How does a small protein grip a surface that is both greasy and positively charged? This site, on an SRPBCC family protein from Cognatishimia, mixes leucines, methionines and a tryptophan with arginines and lysines. A binder must cover the nonpolar groups without stranding the charges away from water or a partner.

Target sequence: MKFETIEDLEIPQAAAFEMLSDFSFFERMAMRRGAEVTRRNGDGADGLGSAWDLNVPWRGKTVKMQVDVSRFEKPEALGFQADAPAIEVQLDIELVALSNHKTRLLMKTDISAKTLTGRLLLQSMKLTRGKIEKRMASRISEQSRNLEKRYRETQAA

Starting minibinder, 84 residues: GDDEEDLRRLRRILARYRVRIDDDGDVVVYRRGRDGRLREVRRVKRADFLDFEADFFLAIANGSLSEEEAEEKIVAFLAIQSAD

Here is the predicted structure of the unmutated complex.
Amino acid sequence: MKFETIEDLEIPQAAAFEMLSDFSFFERMAMRRGAEVTRRNGDGADGLGSAWDLNVPWRGKTVKMQVDVSRFEKPEALGFQADAPAIEVQLDIELVALSNHKTRLLMKTDISAKTLTGRLLLQSMKLTRGKIEKRMASRISEQSRNLEKRYRETQAA
Amino acid sequence: GDDEEDLRRLRRILARYRVRIDDDGDVVVYRRGRDGRLREVRRVKRADFLDFEADFFLAIANGSLSEEEAEEKIVAFLAIQSAD
């Protein structure tokens, strides 16, 4: 099941890439929310081959996920693959410079099922696609505005 | 798998269930037993709809649910979407 979202950012392409590839920042955010985060790549380097094991606690349950960087093409593209027991998610981010100060972000999400229950979940999501798309678009827009705000704050200092 | 086969499977699952929105706005899920009687198998309070949706996606992604538990949650999820 595939989703696409386009957002224009008031951020130069290279800066947008650096902010989106700041994996230490995202690790700290996940840990602050109670996730156990273990870097699988022994060298700890950021880039292609960066990989994590995540244990995400939720209402007395633990969700185990593996995350790998599948694409790392500075400053134009990032890709991530998340693997969970019932589903896989491929996330692809492409950045297109519109000007020296503006970047177009294209986000592609592909959700695949690994089990029968995962297939039923995807079928349920297809029946409610319109509501899911609206929620995703709203979330991505909000995160895009937050990213722009963070960028402006670094420029004002 | 085949999207048509998955949809047919989902429809067969839904045929064994009934859903109601009660006077408090809660989603109530019933399953038809072998004796033909409907019995309540799950209830989701209106106040808990957002929390149920988050739990649902994480529980399915984790793969820890029995097929029966997954069916009940899918039926409740669809009912919550329709109530909105």

All structures here are computed, and every effect on binding is an estimate that no experiment has checked. Each mutant is made from, and compared with, the best design so far, the incumbent.

## Mutant 1

Q: What does D51L do in the binder's second helix?

A: It leaves the ranking essentially unchanged. The aspartate has no steady partner, and leucine only grazes target R59, apparently too little to matter. The starting design stays.

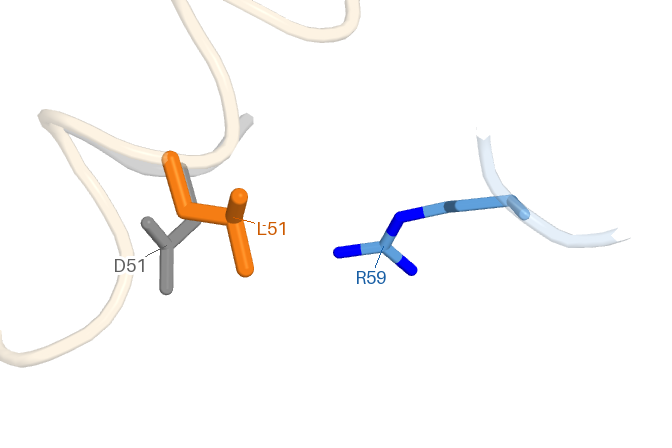
D51L beside target R59, with the old side chain gray, the new one orange and target residues blue. Only one of the repeated predictions is pictured each time, with dashes for its possible hydrogen bonds; the text counts only contacts that most of the models share.

## Mutant 2

Q: How does L58F, in the same helix, compare?

A: It ranks about level and is not kept. Leucine rests against target W58, while the larger ring also reaches target V56 and V63. Both suit this nonpolar patch, but broader contact brings no predicted gain.

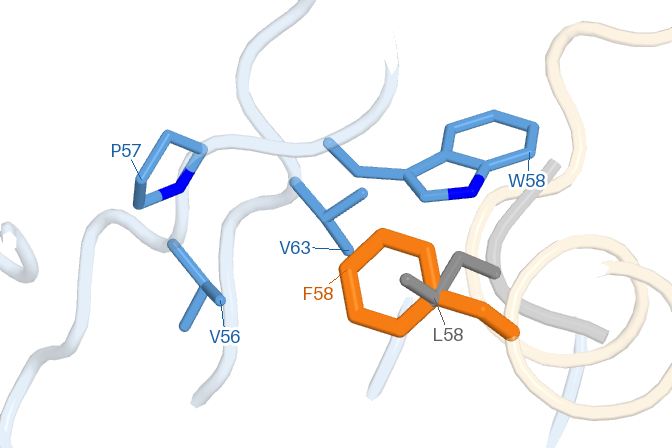
L58F with target V56, P57, W58 and V63.

## Mutant 3

Q: What happens with N62V in helix 2 and L65Q in the following loop?

A: The mutant is a far poorer predicted binder and is dropped. Binder N62 lies against target V63, and L65 has no steady contact. With both replaced, no reliable binding arrangement emerges, so we cannot tell which is responsible.

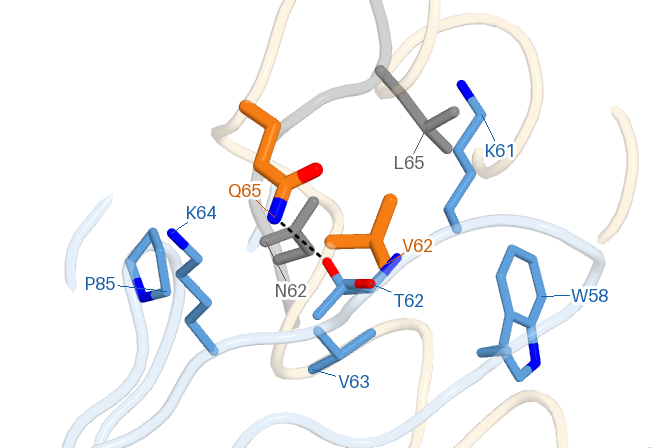
N62V and L65Q with target W58, K61, T62, V63, K64 and P85.

## Mutant 4

Q: Where do E5D in helix 1 and L50E in helix 2 take us?

A: Together they are expected to help, and both enter the incumbent. Neither position touches the target steadily, before or after, so contacts offer no explanation. Extra negative charge may suit this basic surface.

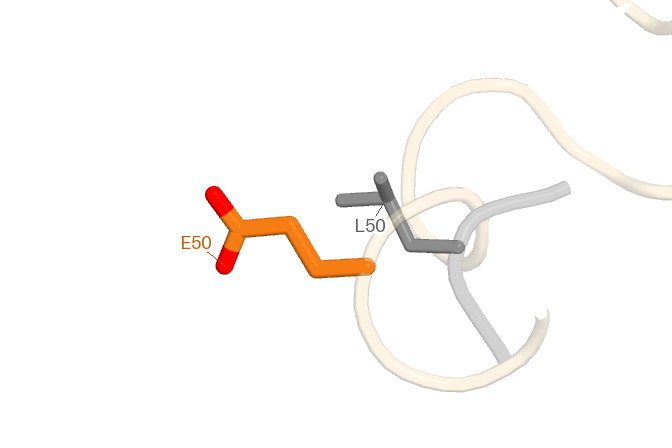
L50E, with no target residue near enough to draw.

## Mutant 5

Q: What is the effect of Q81L in helix 3?

A: It is predicted to destabilize the complex, so glutamine stays. Leucine keeps the contact with target T128 and the backbone hydrogen bond to K131, and packs against I132 and R135. It loses the hydrogen bond to R135, however, and a greasy group beside that charge may be a poor exchange.

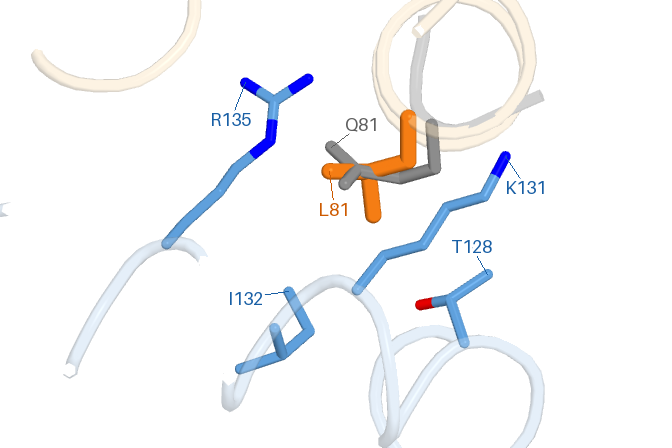
Q81L with target T128, K131, I132 and R135.

## Mutant 6

Q: How do F49R in helix 2 and L78V in helix 3 fare?

A: The pair ranks lower and is set aside. Position 49 has no steady partner either way, and valine touches target S124 just as leucine does. Binder F77 even gains contact with target M125, so the contacts leave the decline unexplained.

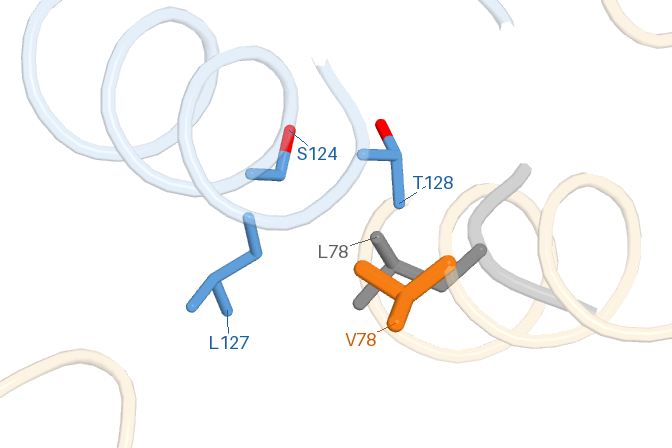
L78V with target S124, L127 and T128.

## Mutant 7

Q: And L78Q by itself?

A: This mutation is expected to hurt, and leucine remains. Glutamine hydrogen-bonds to the backbone of target S124 and touches T128. Despite some gains elsewhere, binder R9 and I13 lose target L120, and D6 stops packing against target R119. A polar group here may unsettle the neighboring helix's fit.

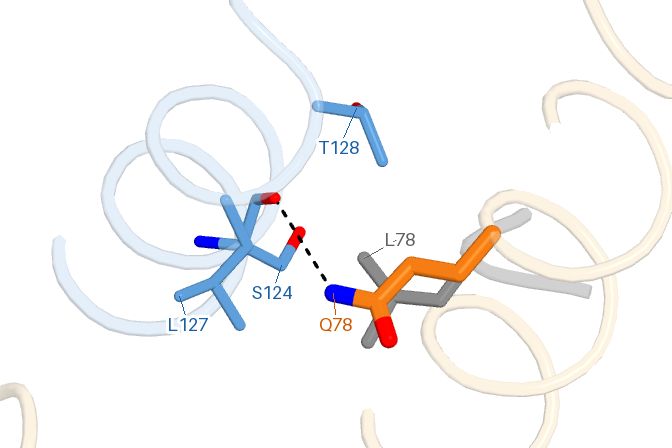
L78Q with target S124, L127 and T128.

## Mutant 8

Q: What comes of combining A59E in helix 2, S64D in the loop and Q81A?

A: The ranking hardly moves, and the incumbent stands. Position 59 trades packing on target W58 for a salt bridge to target K61, which position 64 stops brushing. A81 retains target T128 but loses the hydrogen bonds to K131 and R135. Gains and losses may cancel.

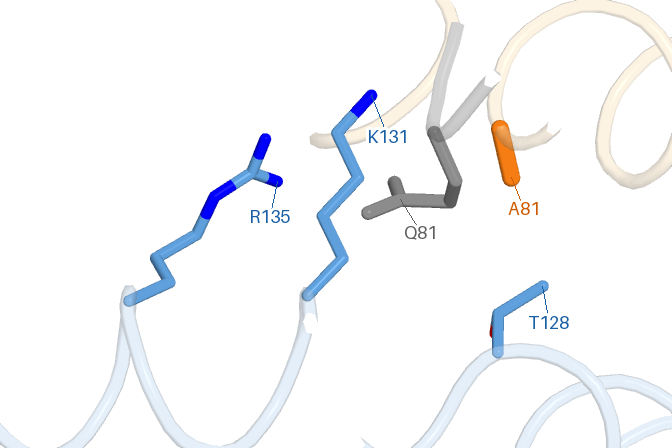
Q81A with target T128, K131 and R135.

## Mutant 9

Q: What does the complex make of A61M in helix 2?

A: The result is a poorer predicted binder, which we leave behind. Methionine touches target I87 as alanine does, but the backbone-to-backbone hydrogen bond with target A86 disappears, as does binder D55's packing on target W58. The longer chain may push the backbones apart without supplying a polar replacement.

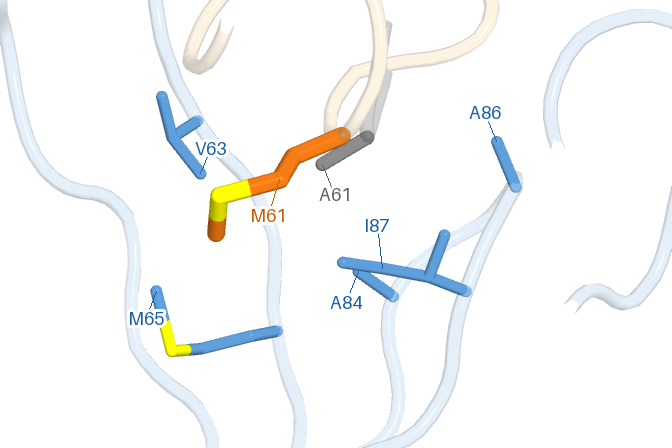
A61M with target V63, M65, A84, A86 and I87.

## Mutant 10

Q: How do L7Q, D55V and Q81K, one in each helix, play out?

A: They rank far lower and are discarded. No dependable pose is found. In the incumbent, L7 skims target Q123 and L127, D55 hydrogen-bonds to target W58, and Q81 to target R135. Valine cannot make that side-chain bond, and lysine might repel nearby positive charges, but no cause is isolated.

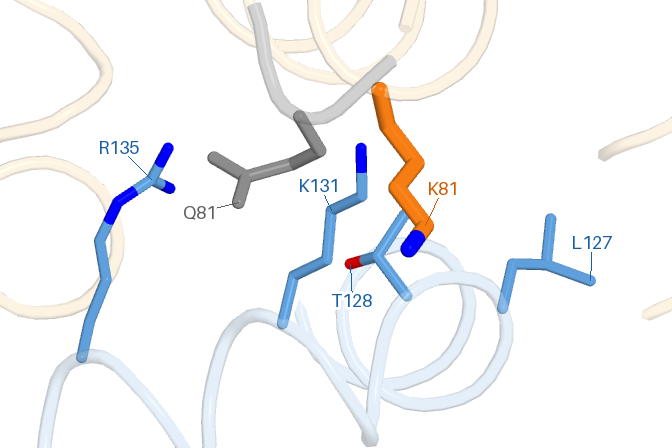
Q81K, laid onto the earlier design's pose, with target L127, T128, K131 and R135.

## Mutant 11

Q: What about A61Q and L78V with D84Q at the binder's tail?

A: The trio is predicted to stabilize the complex and becomes the incumbent. Q61 exchanges target I87 for V63, P85 and A86, and hydrogen-bonds to the A86 backbone, as an amide is well suited to do. V78 touches target T128 as well as S124. Where D84 only grazed target K131, Q84 makes a backbone hydrogen bond to it and leans on R135. Credit belongs to the set, especially since L78V also appeared in a lower-ranking pair.

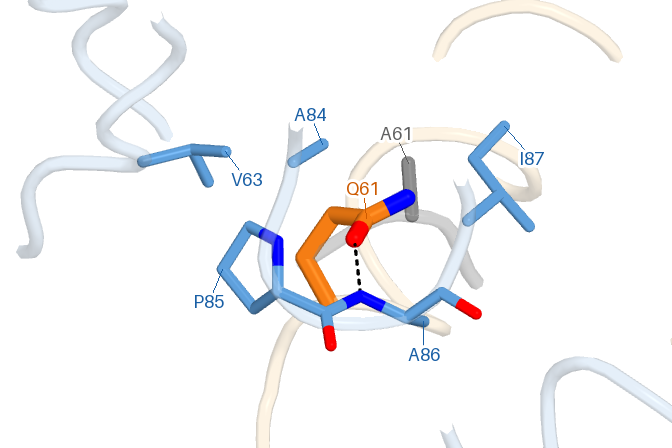
A61Q with target V63, A84, P85, A86 and I87.

## Mutant 12

Q: What follows from D55M, Q61F and V78H?

A: They are expected to hurt badly, and none is kept. The pose shifts. M55 abandons polar bonds to target W58 and R59 for M125 and I132. F61 leaves the target's A86 loop for W58 and K61, and H78 swaps packing for a hydrogen bond to target S124. Binder F56 and F57 also lose target L121, so the new contacts seem to displace a better arrangement.

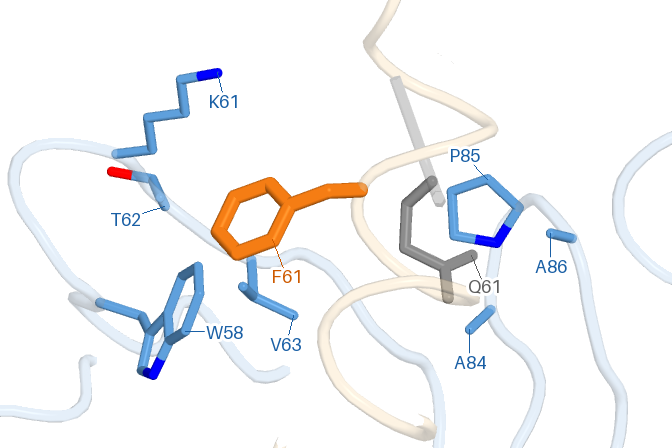
Q61F with target W58, K61, T62, V63, A84, P85 and A86.

## Mutant 13

Q: Where does D6Y in helix 1, paired with Q84K, land?

A: Far lower in the ranking, so the incumbent holds. The mutant has no trustworthy placement on the target. Tyrosine removes the charge that pairs D6 with target R119, and lysine adds positive charge where Q84 meets target K131 and R135. Either could be costly.

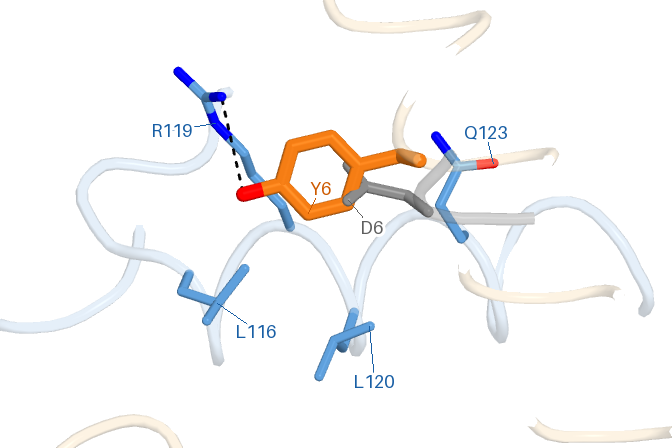
D6Y with target L116, R119, L120 and Q123.

## Mutant 14

Q: What difference does V78I make?

A: It gives a better predicted binder, our new incumbent. Isoleucine keeps target S124 but loses T128, so contacts alone do not explain the gain. Its extra carbon may fill the space more snugly.

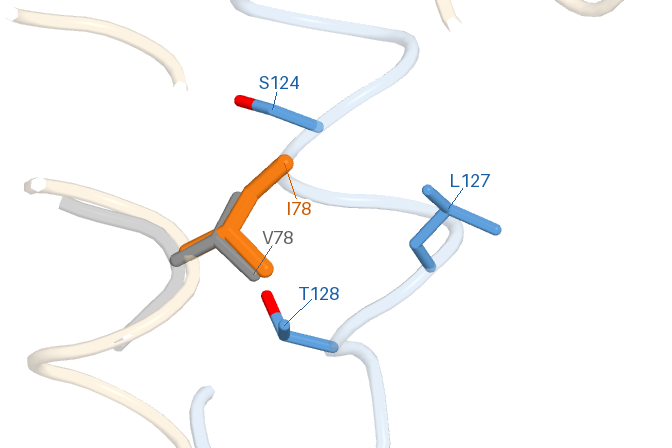
V78I with target S124, L127 and T128.

## Mutant 15

Q: How does Q61A fare alongside I80V in helix 3?

A: The pair is predicted to destabilize the complex greatly and is not adopted. Alanine recovers target I87 and the backbone-to-backbone bond with A86, but gives up packing on V63, P85 and A86. Binder E50 loses a salt bridge to target R139, and binder F77 loses target L121. Position 80 has no steady target contact but might support the fold, so neither mutation takes sole blame.

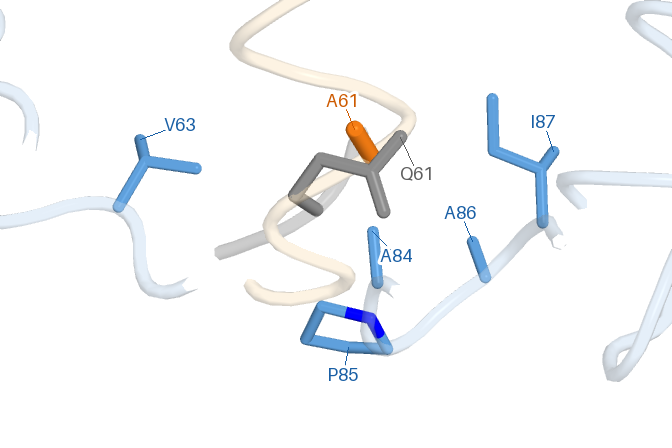
Q61A with target V63, A84, P85, A86 and I87.

## What this target wants

Mutant 14 is the overall best, ranking far above the start with a confidently predicted interface. It carries E5D, L50E, A61Q, L78I and D84Q.

Final sequence: GDDEDDLRRLRRILARYRVRIDDDGDVVVYRRGRDGRLREVRRVKRADFEDFEADFFLAIQNGSLSEEEAEEKIVAFIAIQSAQ

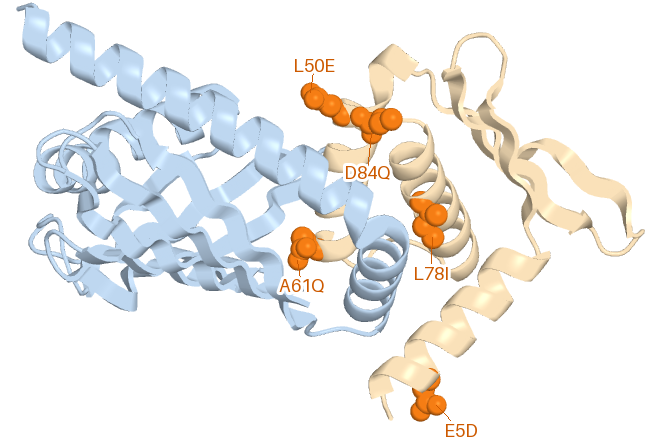
The final complex, target pale blue and binder pale orange, with side chains that differ from the start as orange spheres.

The predictions favor a nonpolar center edged with acids and amides. Binder L10, I13, I60, I74, F77 and I78 cover the target helix from T117 to M125, while L58 meets target V56, W58 and V63. Around them, binder D3, D6, E50, E53 and D55 pair with target K126, R119, R139, R135 and R59, respectively. Several of these positions were never varied, so their roles rest on the modeled structure alone.

At binder position 78, the predictions prefer a nonpolar chain, with isoleucine over valine and leucine over glutamine. At 61, the best design uses glutamine to reach the target's A86 backbone, and at 81 and 84 it sets glutamines beside target K131 and R135.

They argue against methionine at 61 and leucine at 81. More tentatively, since those mutations came in groups, they discourage removing the acids at 6 and 55 or placing lysine at 81 or 84. Added contacts alone do not promise a better predicted binder.